Target, a ParA family protein: MIISVINKKGGVGKTSFSFSIAKDLDLFLQSNDSSIIEQIYPNKAKISASPQLLDNCVFDFGGFVDRGILDIIKESDFVIVPCTTIYNSILRTIETILEIKKVNLNIIVLITDWTSENDKIYTLEMLESNFTDLDFYFFKRSKILENSMKTGASFKELTEESGLTRMSYAVFYKEYQRLLNTLKGN
Starting binder, an antibody Fv with heavy and light chains: VH: QVQLVQSGAEVKKPGSSVKVSCKASGGTFFAFFIGWVRQAPGQGLEWVGSVFPFMGKANYARKFQGRVTITADKSSNIAYMELTSLRFEDTAVYYCARNEFHVNEETATVHFRDLAVWGQGTTVTVSS VL: QSALTQPPSASGSPGQSVTISCTGTYNEDLDIDIVSWYQQHAGKVPKLMIFEVSKRPSGVPDRFSGSKSGNTASLTVSGLQAEDEADYYCSSFDISTLITVFGGGTKLTVL

Modelled complex:
């Protein structure tokens, strides 16, 4: 199983989702971005300017899309594009999807960090006006992303830690479980 | 073609308020920023502020903070700029303008055109 | 945030080239450089001549060109014609803060 997580725009939750998906599906993780993944996911995470195509791996891609990145995207079972409701995030998401759809059509968009229904609806309408065959998942603003990276616990591990965390993250985790089920073929 | 049509000229006294309207015809404000730019006689262009109508987010130049309110009504396709506590130096032509963006699928690029479409301007005169 | 400085005037004879500078601080967090140039004839509304530093809208002659190096953007008008006599404004748009800043304007005189 090969999963690529990509957006040209930073600050959209790529690394947090990449880490949790990799850990919760027991996959290796490679990133071309600076982060703490080697510390929180030891022996299964690697940071490299030139990630290598490997099976059973999540790839966390930032920056410009080069030939090496496209070769990995072409071989991916799914390409995940996190997008916030910030105007620049939407524009960079459109450009990212235009580039990756040239080599892979299995594209999942995560509309993340939204706080108002109007911002969520606007973001969805902007993306659907440019693309017809995207799968969408919706993640309201949650501290789970920050807490996951701070503790080194995945979204699943954080949510299942106690009855209180299960309640606090219930809405986020329900959508995340739906995403994981799609990635697993369920 | 999109055209921006503004309300007519206004003569106001110092200390009063003015509200200028800007209506899109042949198009919509829905996906675009609406900016307000003024030009005093013999002076340059000065950005007053903007609004993103769908998200309801407004931004103002520091000089106007506390005196200006910029709003939009998506259903009527009209943007408004209200300036309060008018002074003689607020005498100017007030323009509304809209940004544009376009998607080029072949090059995988989004083209952003700031203040691409301009209204005809509204002359506001502050005199006693 | 940024202040944009333009020369107050520029001049040239027909057929010559004139370059107008626009100097300031541009936000490095932008993924898209959004520097624009506007032409305004006396008594008229401004017209967008250059967007995204160097791109021309449809209908703008290719003798108008834009560039940027470091903190300085430039508008070049080659093959100067009488109708190019106008005021020229640069602007910068910060997509993160949604703020626009104009330069002070340059009066271009065709001799």
């Amino acid at each position: 199983m090969i999963i690529s997580v990509i957006n040209k725009k930073g600050g959209v939750g790529k690394t947090s989702f990449s880490f949790s998906i990799a850990k919760d599906l027991d996959l290796f993780l490679q990133s071309n971005d600076s982060s703490i993944i080697e510390q929180i996911y030891p022996n299964k995470a690697k940071i490299s300017a030139s990630p290598q195509l490997l099976d059973n791996c999540v790839f966390d891609f930032g920056g410009f899309v080069d030939r090496g990145i496209l070769d990995i995207i072409k071989e991916s079972d799914f390409v995940i594009v996190p997008c916030t409701t910030i105007y620049n995030s939407i524009l960079r998401t459109i450009e990212t999807i235009l580039e990756i759809k040239k080599v892979n059509l299995n594209i999942i968009v995560l509309i993340t960090d939204w706080t108002s229904e109007n911002d969520k609806i606007y973001t969805l309408e902007m993306l659907e006006s440019n693309f017809t065959d995207l799968d969408f998942y919706f993640f309201k603003r949650s501290k789970i992303l920050e807490n996951s990276m701070k503790t080194g616990a995945s979204f699943k591990e954080l949510t299942e830690e106690s009855g209180l965390t299960r309640m606090s993250y219930a809405v986020f985790y329900k959508e995340y479980q739906r995403l994981l089920n799609t990635l697993k073929g369920n | 073609q999109v055209q921006l049509v503004q309300s007519g000229a206004e003569v106001k006294k110092p200390g009063s308020s003015v509200k200028v309207s800007c209506k899109a015809s042949g198009g919509t404000f829905f996906a675009f920023f609406i900016g307000w730019v003024r030009q005093a006689p013999g002076q340059g262009l000065e950005w007053v502020g903007s609004v993103f109508p769908f998200m309801g987010k407004a931004n103002y130049a520091r000089k106007f903070q506390g005196r200006v309110t910029i709003t939009a009504d998506k259903s009527s396709n009209i943007a408004y700029m209200e300036l309060t506590s008018l002074r003689f130096e607020d005498t100017a032509v007030y323009y509304c303008a809209r940004n544009e963006f376009h998607v080029n699928e072949e090059t995988a690029t989004v083209h952003f055109r700031d203040l691409a479409v301009w209204g005809q301007g509204t002359t506001v005169t502050v005199s006693s | 945030q940024s202040a944009l400085t333009q020369p107050p005037s520029a001049s040239g004879s027909p057929g010559q080239s004139v370059t107008i500078s626009c100097t300031g601080t541009y936000n490095e967090d932008l993924d898209i450089d959004i520097v624009s140039w506007y032409q305004q004839h006396a008594g008229k509304v401004p017209k967008l001549m250059i967007f995204e530093v160097s791109k021309r809208p449809s209908g703008v002659p290719d003798r108008f060109s834009g560039s940027k190096s470091g903190n300085t953007a430039s508008l070049t008008v080659s093959g100067l014609q009488a109708e190019d006599e106008a005021d020229y404004y640069c602007s910068s748009f910060d997509i993160s803060t949604l703020i626009t800043v104009f330069g002070g304007g340059t009066k271009l005189t065709v001799l």

Residues were numbered sequentially along each chain. Nothing here was measured: a structure prediction model supplied the poses, and its judgment of each variant's interface supplied the binding changes.

The site lay mostly on target helices. Y87, L91, I94 and L98 offered aromatic and greasy surface, bordered by charged R92, E95, E99 and K102. A second patch ran from N118 through D119, I121 and Y122 to E125, M126 and S129. In the starting pose, heavy F33, F52 and F112 and light I95 gathered around target Y87. Heavy F54 and M55 sat by Y122, heavy V103, E105 and A108 lay along target L98, and heavy V110 met I94 and E95. Light D31 formed a salt bridge with R92.

## Round 1: heavy K57R and heavy V110K

Predicted affinity for the heavy K57R, V110K variant went down sharply from the starting design, the first incumbent. K57, in CDR-H2, had only grazed target D119. V110, in CDR-H3, had rested on target I94 and E95, with its backbone hydrogen-bonded to E95. The variant's pose was too uncertain to read new contacts. K57R kept its positive charge, whereas V110K put a charge where a greasy side chain had met I94; that may have hurt, but the pair was not separated. The incumbent stayed.

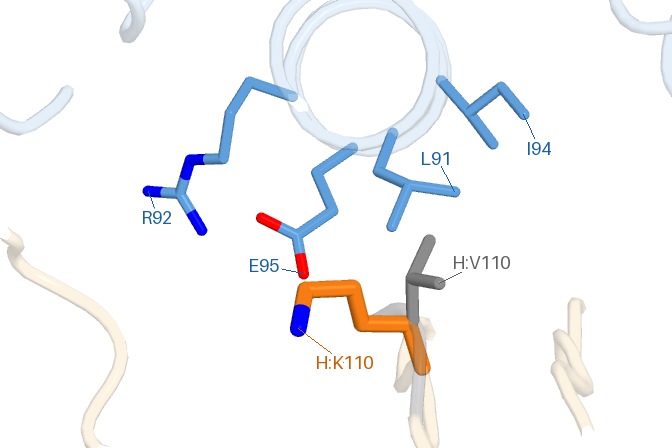
Heavy V110K laid onto the earlier design's pose, with the old side chain gray, the new one orange and target residues L91, R92, I94 and E95 blue. Throughout, dashed lines are the polar contacts of just the one model drawn; the discussion ignores those that don't recur across predictions.

## Round 2: heavy F33E and heavy F112S

Heavy F33E with heavy F112S in the binder: likely a much poorer binder than the incumbent. F33 in CDR-H1 and F112 in CDR-H3 had both pressed against target Y87. No reliable pose emerged for the variant, so the fate of those contacts was unknown. A plausible reason is that two aromatic partners of Y87 were lost at once, one to a charged side chain and one to a small polar one. Neither edit was tested alone, and neither was kept.

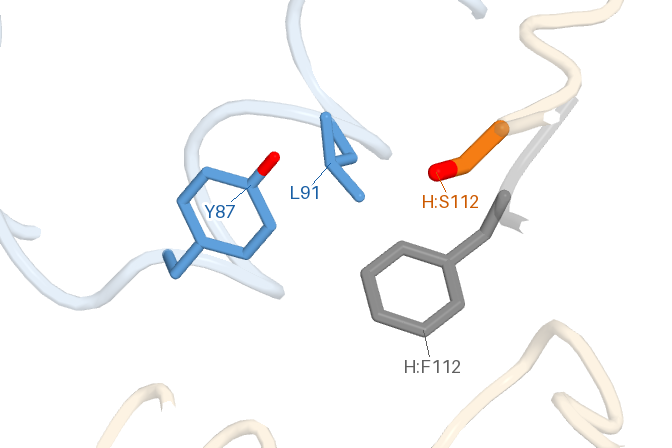
Close-up of heavy F112S with target residues Y87 and L91.

## Round 3: light I95L

Relative to the incumbent, light I95L was predicted to make an equivalent binder of the target. I95, in CDR-L3, had leaned on target Y87 and N88, and L95 did the same. The two side chains are greasy and alike in size, which probably explains the small effect. The incumbent kept I95.

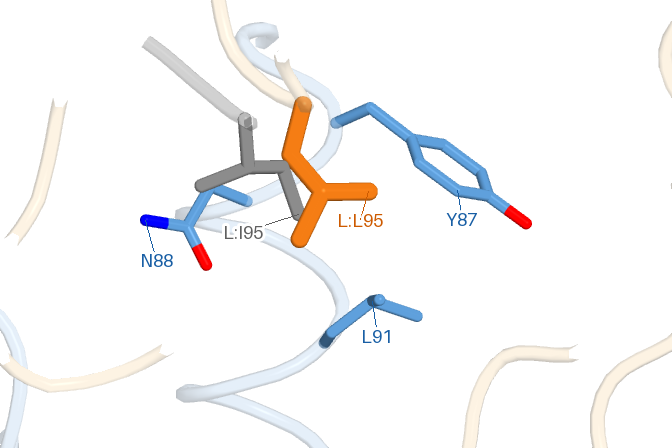
Close-up of light I95L with target residues Y87, N88 and L91.

## Round 4: heavy A31L and heavy H102V

Entry note: the heavy A31L, H102V variant was predicted to bind the target more tightly than the incumbent. A31, in CDR-H1, had come only lightly near target Y87, Y122 and M126. L31 lay firmly against Y122 and M126, and its backbone hydrogen-bonded to Y122. Position 102, in CDR-H3, had no steady target contact before or after. The larger greasy side chain at 31 is the likelier source of the gain, though the edits were not separated. Both L31 and V102 passed into the new incumbent.

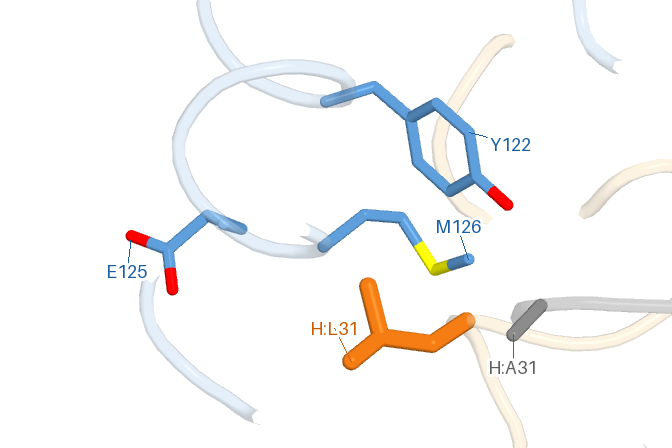
Close-up of heavy A31L with target residues Y122, E125 and M126.

## Round 5: heavy A108L and light I95V

Predicted affinity for the heavy A108L, light I95V variant went down sharply. Yet heavy 108, in CDR-H3, still met target L98 and E99, and light 95 still met Y87 and N88. Elsewhere, heavy F101 gained contact with I94, while heavy E106 lost its backbone hydrogen bond to K102. Leucine's extra bulk at 108 may have been awkward there, but the contacts did not settle it, nor which edit mattered. Heavy A108 and light I95 remained in the incumbent.

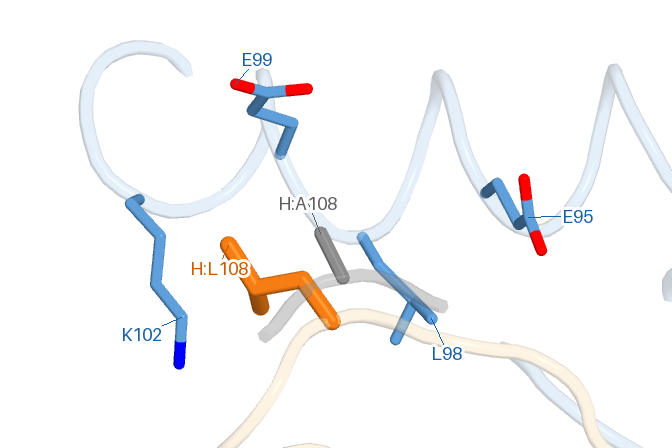
Close-up of heavy A108L with target residues E95, L98, E99 and K102.

## Round 6: light I32W

Light I32W in the binder: likely on par with the incumbent. I32, in CDR-L1, had made only a faint approach to target R92, and W32 made no steady contact at all. With so little interaction to lose, a large aromatic side chain probably changed little. The incumbent kept I32.

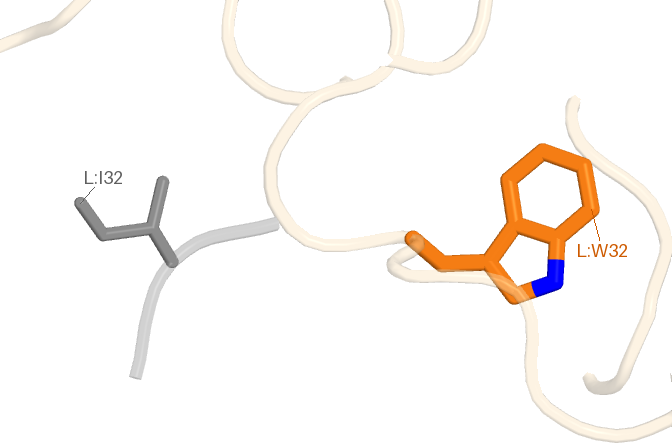
Light I32W, with the old binder laid onto the new pose and no target residue close enough to be drawn.

## Round 7: light S96D

Relative to the incumbent, light S96D was predicted to make a better binder of the target. S96, in CDR-L3, had no steady contact; D96 came lightly against target N88. Heavy V110 also gained contact with target L91. An acidic side chain may suit polar N88, but so slight a touch did not fully explain the gain. As the only edit, S96D could be credited with the predicted improvement, and D96 was carried forward.

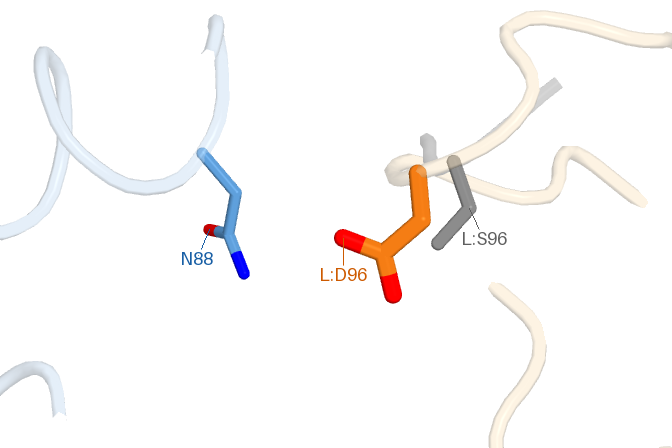
Close-up of light S96D with target residue N88.

## Round 8: heavy F52A and heavy A108R

Entry note: the heavy F52A, A108R variant was predicted to bind the target far less tightly than the incumbent. F52, in CDR-H2, had covered target Y87 and Y122; A52 had no steady contact. R108 touched L98, E99 and K102, forming a salt bridge with E99 but bringing like charge close to K102. Heavy F54 and M55 turned to Y87, giving up I121 and D119 respectively, and heavy L31 lost its backbone hydrogen bond to Y122. Losing a large aromatic side chain at 52 probably outweighed the new salt bridge, though the pair remained unresolved. Neither edit was kept.

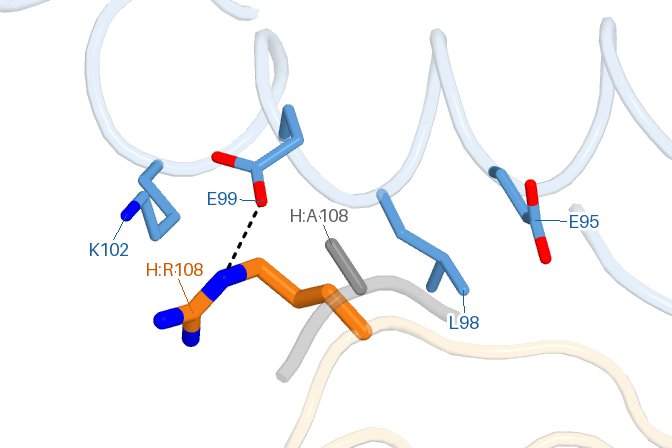
Close-up of heavy A108R with target residues E95, L98, E99 and K102.

## Round 9: heavy N99W and heavy A108T

Predicted affinity for the heavy N99W, A108T variant went down sharply. N99, in CDR-H3, had hydrogen-bonded to target Y87, whereas W99 made no steady contact. T108 kept L98 and E99 and added K102, while heavy V110 lost L91. Tryptophan's bulk may have suited position 99 poorly, but T108 could also have contributed. The incumbent retained N99 and A108.

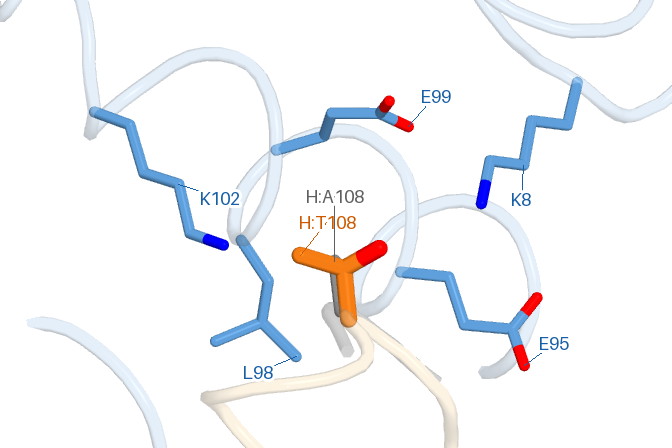
Close-up of heavy A108T with target residues K8, E95, L98, E99 and K102.

## Round 10: light D96Y and light L98E

Light D96Y with light L98E in the binder: likely a much poorer binder than the incumbent. Both positions are in CDR-L3. Y96 gained a hydrogen bond to target N88 and contact with K9, more than D96 had offered. Light L98 had rested on target Y87, but E98 only grazed it. Heavy K57 also lost its salt bridge with D119, while heavy F101 gained L91. Swapping a greasy side chain for a charged one beside Y87 is a plausible cause, though not an isolated one. The incumbent kept light D96 and L98.

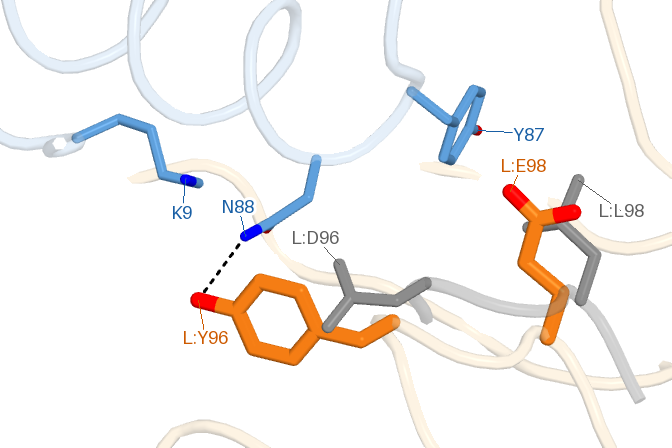
Close-up of light D96Y and light L98E with target residues K9, Y87 and N88.

## Round 11: heavy L31F and heavy N104P

Relative to the incumbent, heavy L31F with heavy N104P was predicted to make a far poorer binder of the target. F31 kept the backbone hydrogen bond to Y122, but its side chain lay on E125, M126 and S129 instead of Y122 and M126. Position 104, in CDR-H3, only brushed target L98 either way. Light D96 gained a hydrogen bond to N88, while heavy E106 lost its backbone bond to K102 and heavy V110 lost L91. The bulkier ring at 31 may have fitted less well, but the contacts left the size of the drop unexplained. L31 and N104 stayed.

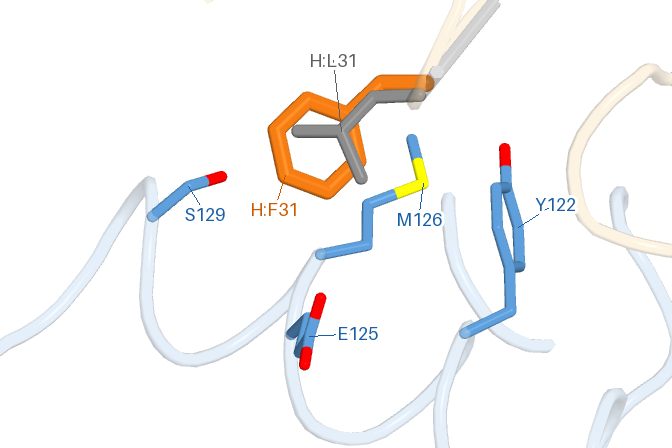
Close-up of heavy L31F with target residues Y122, E125, M126 and S129.

## Round 12: heavy L31M and light L98W

Entry note: the heavy L31M, light L98W variant was predicted to bind the target less tightly than the incumbent. M31 still covered Y122 and M126 but lacked the backbone hydrogen bond to Y122. Light W98 lost the contact that L98 had made with target Y87. Tryptophan is greasy too, so its larger size may have been the difficulty; the edits were not separated. The incumbent was unchanged.

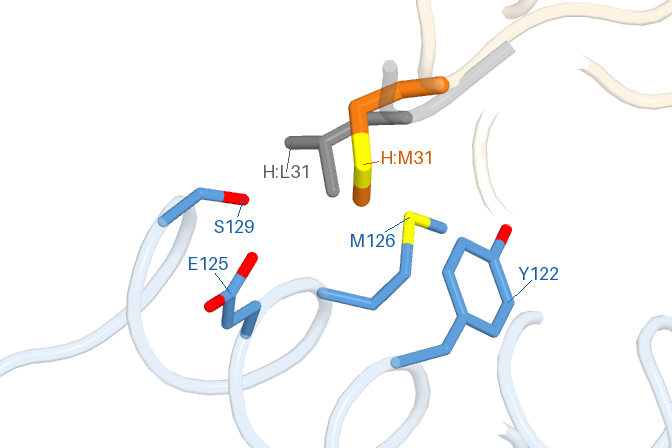
Close-up of heavy L31M with target residues Y122, E125, M126 and S129.

## Round 13: heavy M55P

Predicted affinity for the heavy M55P variant stayed about the same. M55, in CDR-H2, had touched target D119 and Y122; P55 kept Y122 and exchanged D119 for neighboring N118. Light D96 also gained a hydrogen bond to N88. Retained contact with Y122 probably helped P55 hold level. The incumbent kept M55.

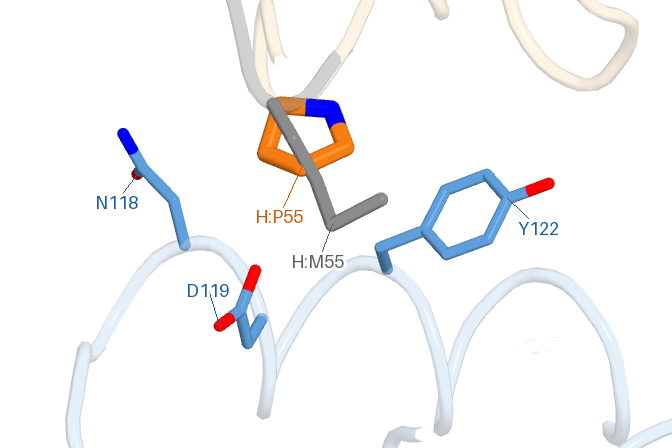
Close-up of heavy M55P with target residues N118, D119 and Y122.

## Round 14: heavy F30R and heavy F101I

Heavy F30R with heavy F101I in the binder: likely a better binder than the incumbent. F30, in CDR-H1, had only skimmed Y122, whereas R30 formed a salt bridge with target E125. F101, in CDR-H3, had lain against M126; I101 merely approached Y87 and L91. The opposite charges of R30 and E125 offer a sensible reason for the gain, but I101's share was not isolated. Both edits were carried forward.

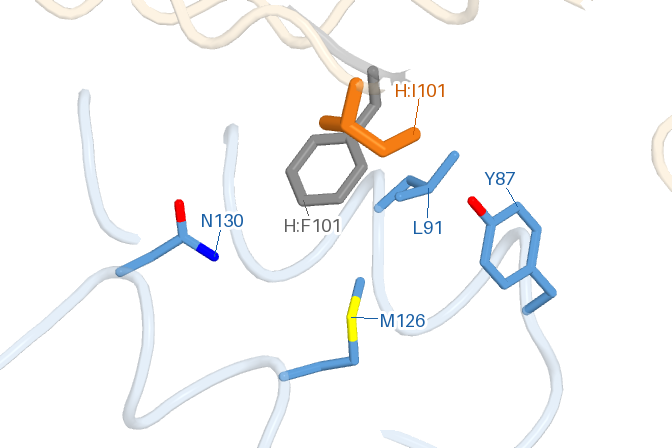
Close-up of heavy F101I with target residues Y87, L91, M126 and N130.

## The overall best

The last incumbent was the overall best, predicted to bind far more tightly than the start. It carried heavy F30R, A31L, F101I and H102V, and light S96D.

Final binder: VH: QVQLVQSGAEVKKPGSSVKVSCKASGGTFRLFFIGWVRQAPGQGLEWVGSVFPFMGKANYARKFQGRVTITADKSSNIAYMELTSLRFEDTAVYYCARNEIVVNEETATVHFRDLAVWGQGTTVTVSS VL: QSALTQPPSASGSPGQSVTISCTGTYNEDLDIDIVSWYQQHAGKVPKLMIFEVSKRPSGVPDRFSGSKSGNTASLTVSGLQAEDEADYYCSSFDIDTLITVFGGGTKLTVL

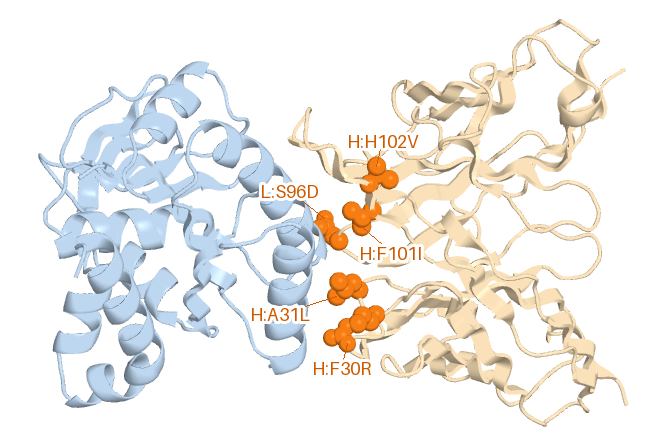
The whole final complex, with the target pale blue, the binder pale orange and side chains that differ from the start shown as orange spheres.

## What this target wants

The predictions favored greasy and aromatic cover over target Y87 and Y122. Heavy F33, F52 and F112 supplied much of it, and each was replaced only in sharply losing pairs, so keeping them is prudent rather than proven. Light 95 accepted isoleucine or leucine; valine appeared only in a losing pair. Light L98 is best left greasy and moderate in size, since glutamate and tryptophan both came with losses.

At heavy 31, leucine was favored over the original alanine, while phenylalanine and methionine appeared in losing pairs. Heavy 108 is best kept as small alanine: leucine, arginine and threonine all accompanied sharp losses, though never alone. Heavy V110 suits the greasy strip by L91 and I94, and heavy N99 is worth keeping for its hydrogen bond to Y87.

Charge was favored at the edges, with heavy R30 facing E125, heavy K57 facing D119 and light D96 near N88. Only D96 was credited by a test of its own. Light 32 and heavy 55 tolerated the single changes tried, leaving room to vary them. The main things to avoid are charge pushed into the greasy contacts and bulk added at heavy 108.